# Fitting a minibinder to a DUF4242 protein

The surface this binder covers is part helix and part strand, with a short loop leading into the strand. It offers nonpolar side chains to pack against, bordered by acidic residues and exposed backbone. It belongs to a DUF4242 domain-containing protein from Mesorhizobium.

Target sequence: MSLHVLKLVACADGHEQYIDGERHALLVFINANSLESALSATPAHLATCGWQYAEVRDAKELAVEVSSISDDVLRNAAEAALQDGYAIVAYATPITDASS

Starting minibinder, 85 residues: SAKIYVKKGNSKKLKGLSVEELKEVVDELDEEELLSFIRNFLRERLTPNELRFVLSTYRYFRARGDMASARRFLKVFVERVMAAQ

The predicted pose of the binder on its target:
């Protein structure tokens, strides 16, 4: 088991905080045996948390110790993923296709 | 659709193949045939959300030239989908 980090874009659907249909950037931490297993499990995790139509923008194994992550939000998410299996960080500003 | 797999020798009997046999199919197909496999064979077994994600992940690895990871991902995903049947 090791920690993996996915950068995704996805649509809110039933999310308690975001407007249905709006696209957001997501950073997903997943504890898994391989990157491929992490990716395979991702749609179910996202659906549970109110995200659909996810598209992968980046995917890699985390090469650093979680304790070395300086950003508190990201470090806390990575720690939650080690304990709970995964954690999702959503960037609050919706994405527009024209700006990307 | 199913006709693409007939032409490659992977007949419409893909519906009857075991998980291990489907994994062998994933190893045998070229990059375009894998795209057709996802869009035609896997589509029938996936939600629209899952299909979009699988296609995006396949294209992500293909764009990087990392077909080994693409094939491993597809095999893991095939295994999960078939286990849910």
């Amino acid at each position: 088991m090791s920690l993996h980090v996915l950068k995704l874009v996805a649509c809110a659907d039933g999310h308690e905080q975001y407007i249905d249909g709006e696209r957001h950037a997501l950073l997903v931490f997943i504890n898994a045996n391989s990157l491929e297993s992490a990716l395979s499990a991702t749609p179910a995790h996202l659906a549970t948390c109110g995200w659909q139509y996810a598209e992968v923008r980046d995917a890699k194994e985390l090469a650093v110790e979680v304790s070395s992550i300086s950003d508190d939000v990201l470090r806390n998410a990575a720690e939650a993923a080690l304990q709970d299996g995964y954690a999702i960080v959503a960037y609050a500003t919706p994405i527009t296709d024209a700006s990307s | 659709s199913a006709k693409i797999y007939v032409k490659k020798g992977n007949s419409k009997k893909l519906k009857g193949l075991s998980v291990e046999e489907l994994k062998e199919v994933v190893d045998e197909l070229d990059e375009e045939e894998l795209l057709s496999f996802i869009r035609n064979f896997l589509r029938e077994r996936l939600t629209p959300n899952e299909l979009r994600f699988v296609l995006s992940t396949y294209r992500y690895f293909r764009a990087r030239g990392d077909m080994a990871s693409a094939r491993r991902f597809l095999k893991v995903f095939v295994e999960r989908v078939m286990a849910a049947q």

The binder's helix 3 runs along the target's loop and strand from Gln52 to Ala59 and also reaches Leu35, Leu39, Thr42 and Pro43 on the helical side. Its helix 4 lies near the target's Glu36 and Ser40.

All structures and effects on binding here are computed predictions, not measurements. Each mutant is built on the running best, initially the starting design, and compared with it. Changes always refer to binder residues.

## 1. R80Y

Q: Would the R80Y mutant bind the target better or worse than the running best?

A: Worse, by prediction. Arg80, on binder helix 4, hydrogen-bonds to the target's Ser40 and rests against it and Ala41, whereas tyrosine finds no lasting contact. A flexible, positively charged side chain may suit this spot better than a rigid ring. Arg80 stays.

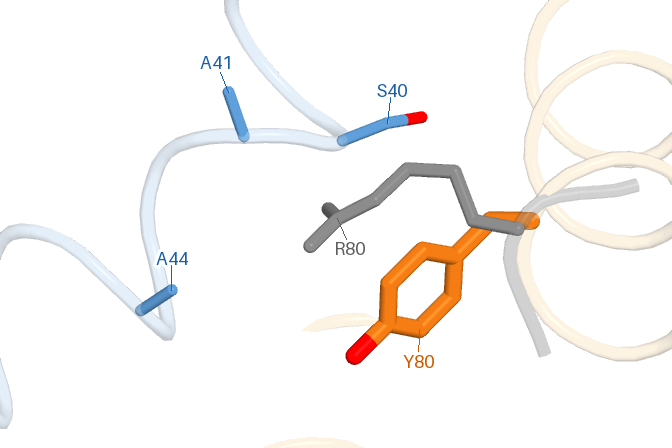
R80Y beside the target's Ser40, Ala41 and Ala44, with the old side chain in gray, the new one in orange and target residues in blue. Only one of the repeated predictions is pictured each time, with dashes for its possible hydrogen bonds; only those that persist from model to model count as bonds in the text.

## 2. R52Y

Q: What does R52Y do to binding?

A: It is predicted to enhance binding. Arg52, on binder helix 3, lies against the target's Tyr53 and forms a salt bridge with Glu55. Tyrosine keeps both neighbours, replaces the salt bridge with a hydrogen bond and also covers the target's Ala54.

Packing is lost between binder Ser56 and target Glu55, and between binder Phe61 and target Leu35, but the ring's broader fit plausibly outweighs that. R52Y is carried forward.

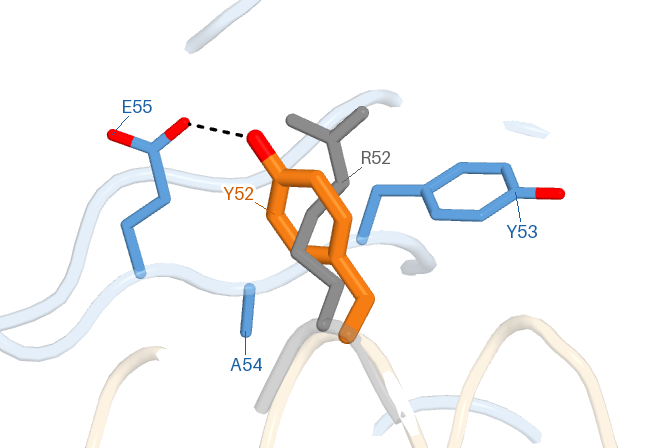
R52Y with the target's Tyr53, Ala54 and Glu55.

## 3. N10I

Q: Would N10I be a gain or a loss for binding?

A: Neither, in the model. Position 10 sits in a binder loop, where neither asparagine nor isoleucine keeps in touch with the target, which probably explains the indifference. Asn10 remains.

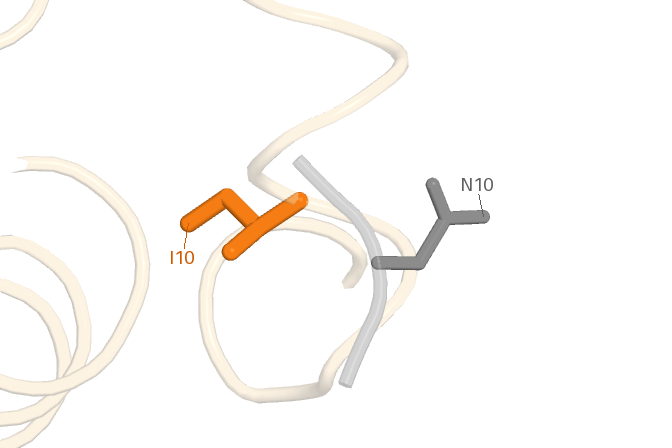
N10I, with the old binder laid onto the new pose and no target residue close enough to draw.

## 4. T57V+S69H+R80K

Q: If we introduce T57V+S69H+R80K, should we expect the binder to improve?

A: Yes, improvement is expected. On binder helix 3, Val57 meets the target's Leu39 as threonine does, but with a methyl replacing the hydroxyl, a natural match for leucine. On helix 4, Ser69 only grazes the target's Glu36, while the longer His69 rests against it and forms a hydrogen bond. Lys80 trades arginine's packing against target Ser40 and Ala41 for a hydrogen bond to the Ser40 backbone.

Binder Phe61 also regains target Leu35. The changes arrive together, so none can take the credit alone. All three are carried forward.

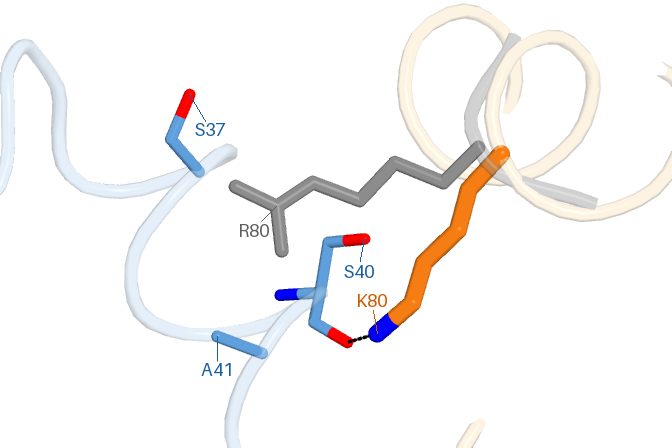
R80K with the target's Ser37, Ser40 and Ala41.

## 5. F77E

Q: Following F77E, how does the binder compare with the running best?

A: It is predicted to bind better. Phe77, on binder helix 4, leans on the target's small, polar Ser40, and glutamate hydrogen-bonds to that serine instead. A polar partner seems to suit the spot better, even though binder His69 stops packing against target Glu36. F77E joins the running best.

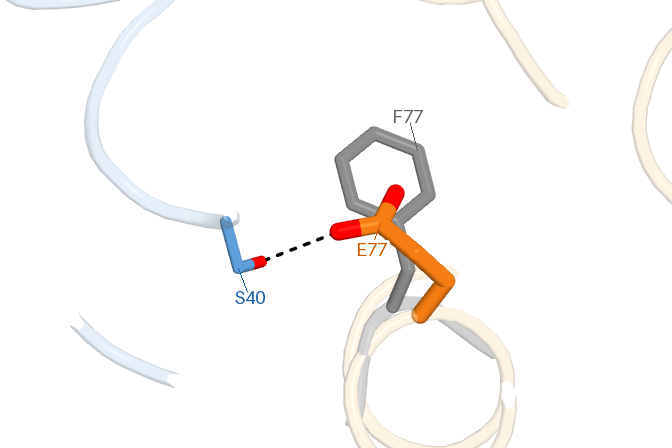
F77E with the target's Ser40.

## 6. N49L+E50W+F53H

Q: Would N49L+E50W+F53H bind better or worse than the running best?

A: Far worse, by prediction. On binder helix 3, Leu49 touches the target's Gln52 and Tyr53 but cannot make asparagine's hydrogen bond to the Tyr53 backbone. Trp50 reaches target Pro43 and Ala44, where Glu50 hardly makes contact.

Binder Phe53 nestles among the target's Leu39, Thr42, Pro43, Ala54 and Val56. Histidine keeps only the Pro43 packing and bonds to the Leu39 backbone, while binder Tyr52 loses target Ala54. Poorer filling of this largely nonpolar patch is a plausible cause, though the changes are not separated here. None is kept.

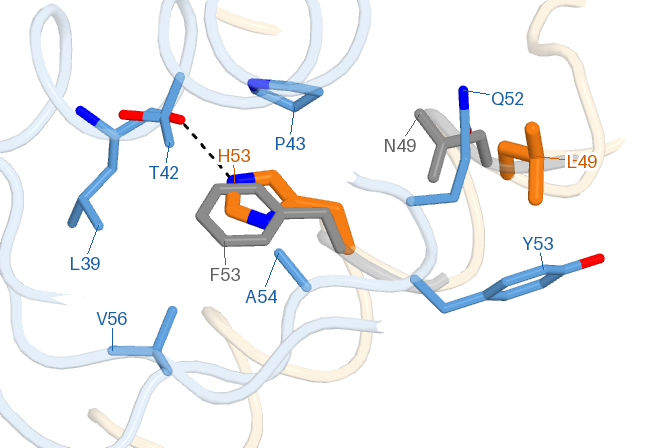
F53H and N49L with target residues including Leu39, Pro43, Gln52 and Tyr53.

## 7. F53E

Q: What does F53E alone do to binding?

A: It severely impairs predicted binding. Glutamate hydrogen-bonds to the backbone of the target's Tyr53 and Ala54 and still touches Pro43, but gives up Leu39, Thr42 and Val56. Binder Tyr52 again loses target Ala54. New hydrogen bonds apparently cannot repay the lost packing and the cost of putting a charge in nonpolar surroundings. Phe53 stays.

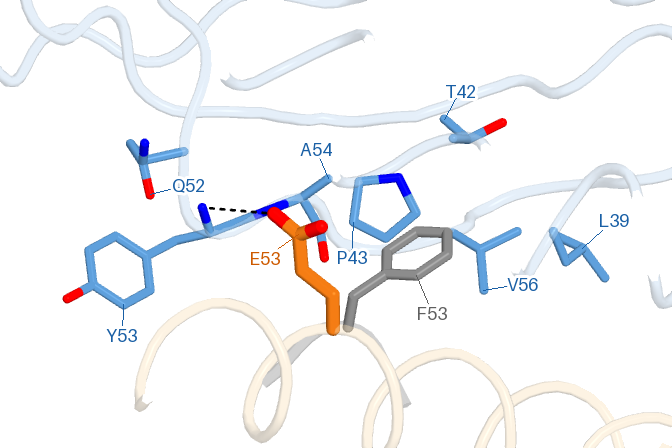
F53E with target residues including Leu39, Pro43, Tyr53 and Ala54.

## 8. F53H+S56E+R64D

Q: Would F53H+S56E+R64D be a gain or a loss?

A: A large predicted loss. In the running best, Phe53 fills the nonpolar patch, Ser56 hydrogen-bonds to the backbone of target Val56, and Arg64, further along helix 3, just brushes target Arg57. The mutant cannot be placed reliably, so its contacts are unknown. Losing phenylalanine may hurt, as may adding acids near a target strand that carries Glu55 and Asp58. The running best stands.

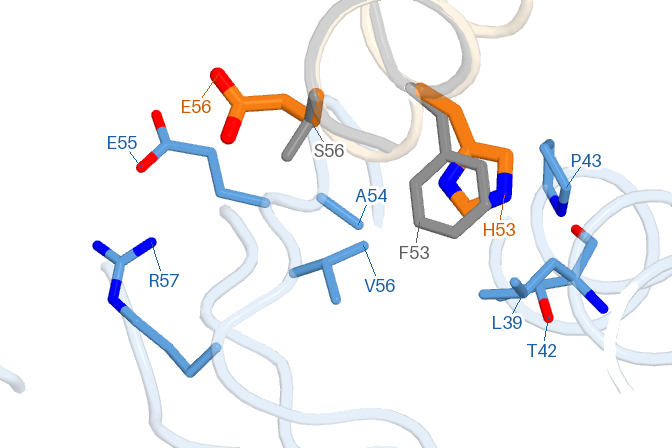
F53H and S56E laid onto the earlier design's pose, near the target's Leu39, Glu55 and Val56.

## 9. N49S

Q: If we introduce N49S, should we expect an improvement?

A: No, expect no meaningful change. Serine preserves asparagine's hydrogen bond to the backbone of target Tyr53, adds one to Gln52 and lies against both. Binder Pro48, Ser56 and Val57 also pick up target Tyr53, Glu55 and Val56, respectively. The contacts do not explain why these additions bring no benefit. Asn49 is retained.

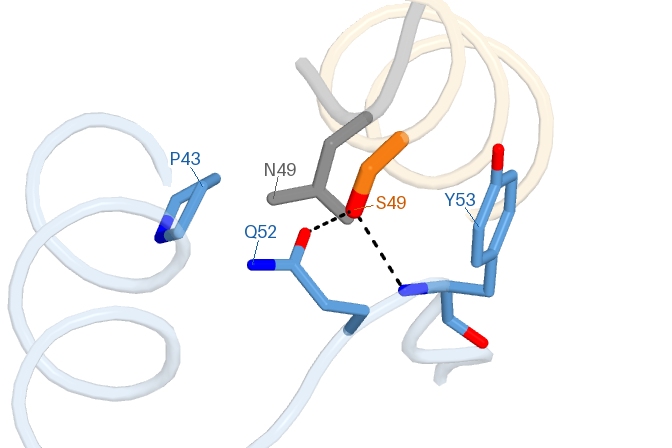
N49S with the target's Pro43, Gln52 and Tyr53.

## 10. F53H+S56K+F73Y

Q: Following F53H+S56K+F73Y, how does the binder compare with the running best?

A: It is predicted to bind far worse. The changes affect Phe53 in the nonpolar patch, Ser56 at the target strand, and Phe73, which reaches from helix 4 to the target's Glu36, Leu39 and Ser40. No trustworthy arrangement emerges to show new contacts. F53H is shared with mutants 6 and 8, making it a suspect, but it is not tested alone. All three changes are dropped.

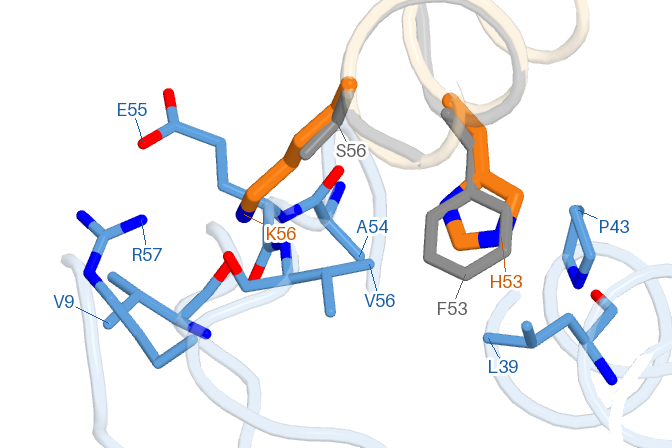
F53H and S56K laid onto the earlier design's pose, near the target's Leu39, Pro43 and Glu55.

## 11. K80R

Q: Would K80R bind better or worse than the running best?

A: Neither; the prediction is about the same. Lysine's hydrogen bond to the backbone of target Ser40 disappears, and arginine only skims that residue. The bond therefore looks dispensable, at least with binder Glu77 also holding the serine. Lys80 stays.

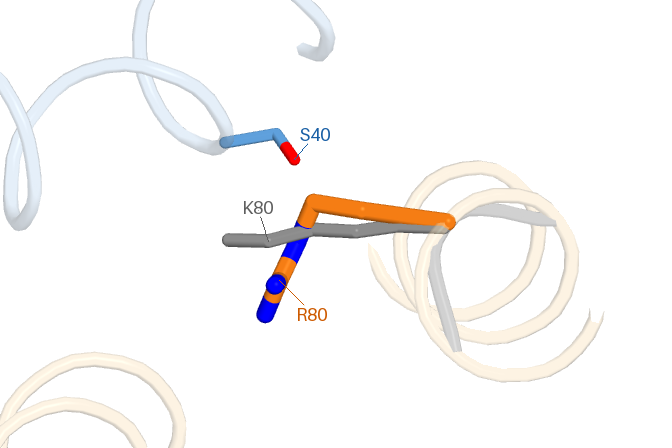
K80R with the target's Ser40.

## 12. Y60W

Q: What does Y60W do to binding?

A: It leaves modelled binding essentially unchanged. Tyr60, on binder helix 3, lies along the target strand from Val56 to Ala59, hydrogen-bonding to Asp58 and the Ala59 backbone. Tryptophan covers the same stretch and bonds to the backbone of target Arg57 instead.

Nearby, binder Phe53 exchanges target Val56 for Leu8, binder Ser56 gains target Glu55, and binder Phe61 loses target Leu35. Covering the strand may matter more than the particular hydrogen bonds. Tyr60 is kept.

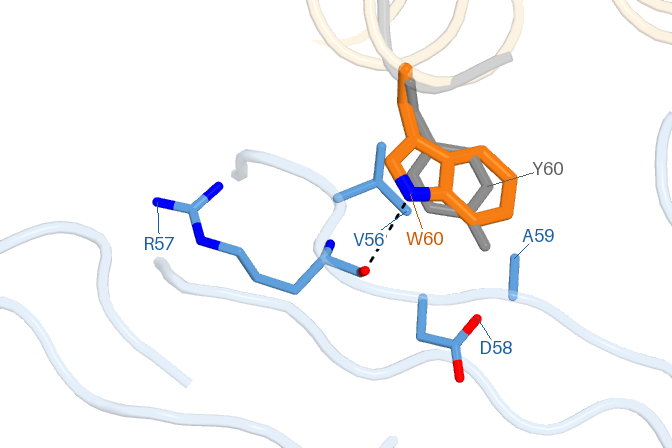
Y60W with the target's Val56, Arg57, Asp58 and Ala59.

## 13. Y52M+V57F+Y60E

Q: Would Y52M+V57F+Y60E be a gain or a loss?

A: A heavy loss, as computed. Both binder tyrosines along the target strand are removed, and a bulky ring replaces the valine beside target Leu39. Lost strand coverage and crowding are both possible causes, but the mutant's placement is too uncertain to tell. It is set aside.

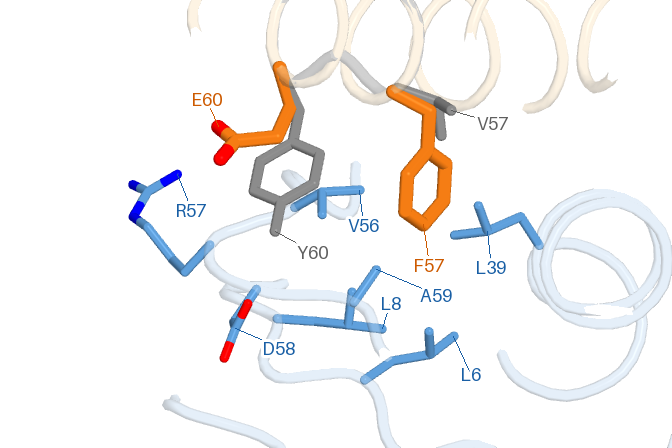
Y60E and V57F laid onto the earlier design's pose, near the target's Leu39, Val56 and Asp58.

## 14. V57E

Q: If we introduce V57E, should we expect the binder to improve?

A: No, expect a steep decline. Binder Val57 offers a compact nonpolar surface to the target's Leu39. Glutamate is longer and charged, and would probably have to shed water there without finding a polar partner. This remains an inference, since the mutant settles into no dependable pose. Val57 stays.

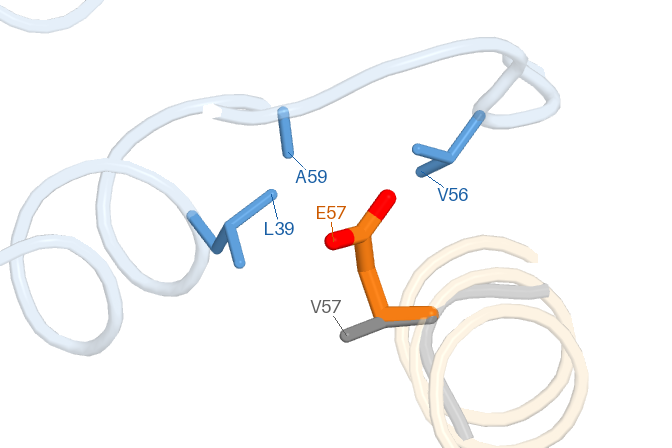
V57E laid onto the earlier design's pose, with the target's Leu39, Val56 and Ala59.

## 15. F53Y+V57Y+E77L

Q: Following F53Y+V57Y+E77L, how does the binder compare with the running best?

A: Its predicted binding is far worse. Binder Phe53 and Val57 both press on the target's Leu39, and tyrosines would bring extra bulk and hydroxyls to that patch. Leu77 cannot reproduce glutamate's hydrogen bond to target Ser40. Any of these could contribute, and the modelled complex is too doubtful to show new contacts. None is adopted.

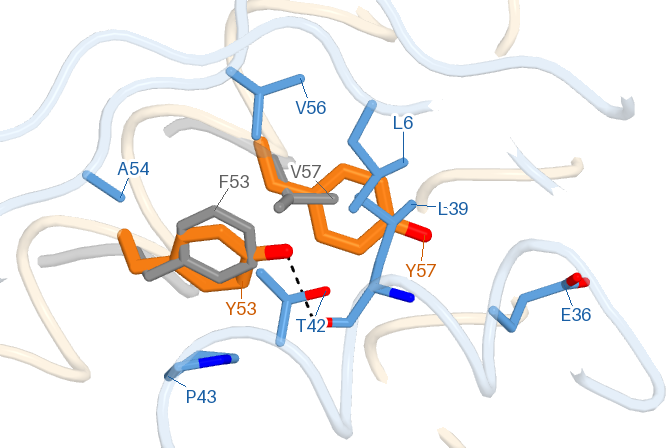
F53Y and V57Y with target residues including Leu39, Thr42, Pro43 and Val56.

## 16. V76D

Q: Would V76D bind better or worse than the running best?

A: Worse, according to the prediction. Val76, on binder helix 4, rests against the target's Glu36. Aspartate gives that up for a hydrogen bond to the backbone of target Ser37, while binder His69 regains its packing against Glu36. Repulsion between the neighbouring acids, or the loss of valine's packing, may outweigh these additions. Val76 remains.

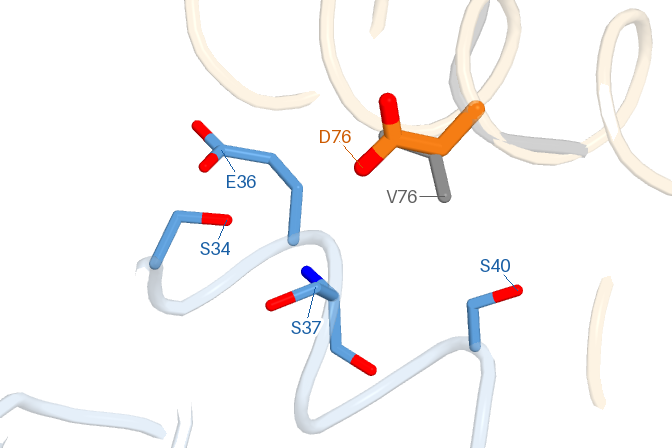
V76D with the target's Ser34, Glu36, Ser37 and Ser40.

## The overall best

Mutant 5 is the overall best, carrying R52Y+T57V+S69H+F77E+R80K. It is predicted to bind far better than the starting design, and its interface is modelled with confidence.

Final sequence: SAKIYVKKGNSKKLKGLSVEELKEVVDELDEEELLSFIRNFLRERLTPNELYFVLSVYRYFRARGDMAHARRFLKVEVEKVMAAQ

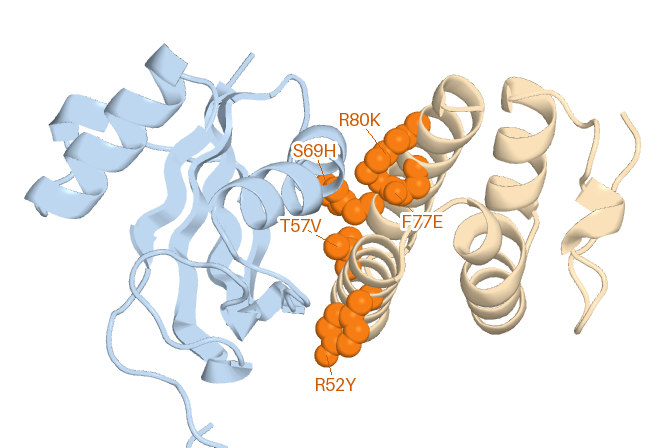
The whole final complex, with the target in pale blue, the binder in pale orange and side chains that differ from the start as orange spheres.

## What this target wants from a binder

The predictions favor a nonpolar centre around the target's Leu39, with phenylalanine at binder position 53 and a compact residue such as valine at 57, flanked by Phe61 and Phe73. Along the target strand they favor aromatic side chains that can also hydrogen-bond: tyrosine at binder position 52, and tyrosine or tryptophan at 60. Small polar binder residues, Ser56 and either asparagine or serine at 49, engage the exposed backbone.

On helix 4, the favored design offers Glu77 to the target's Ser40, accepts lysine or arginine at 80, and surrounds target Glu36 with Arg72, Phe73 and Val76.

The predictions argue most strongly against glutamate at binder positions 53 and 57, and also against aspartate at 76 and tyrosine at 80. Histidine or tyrosine at 53 and large rings at 57 look risky too, though they appear only alongside other changes.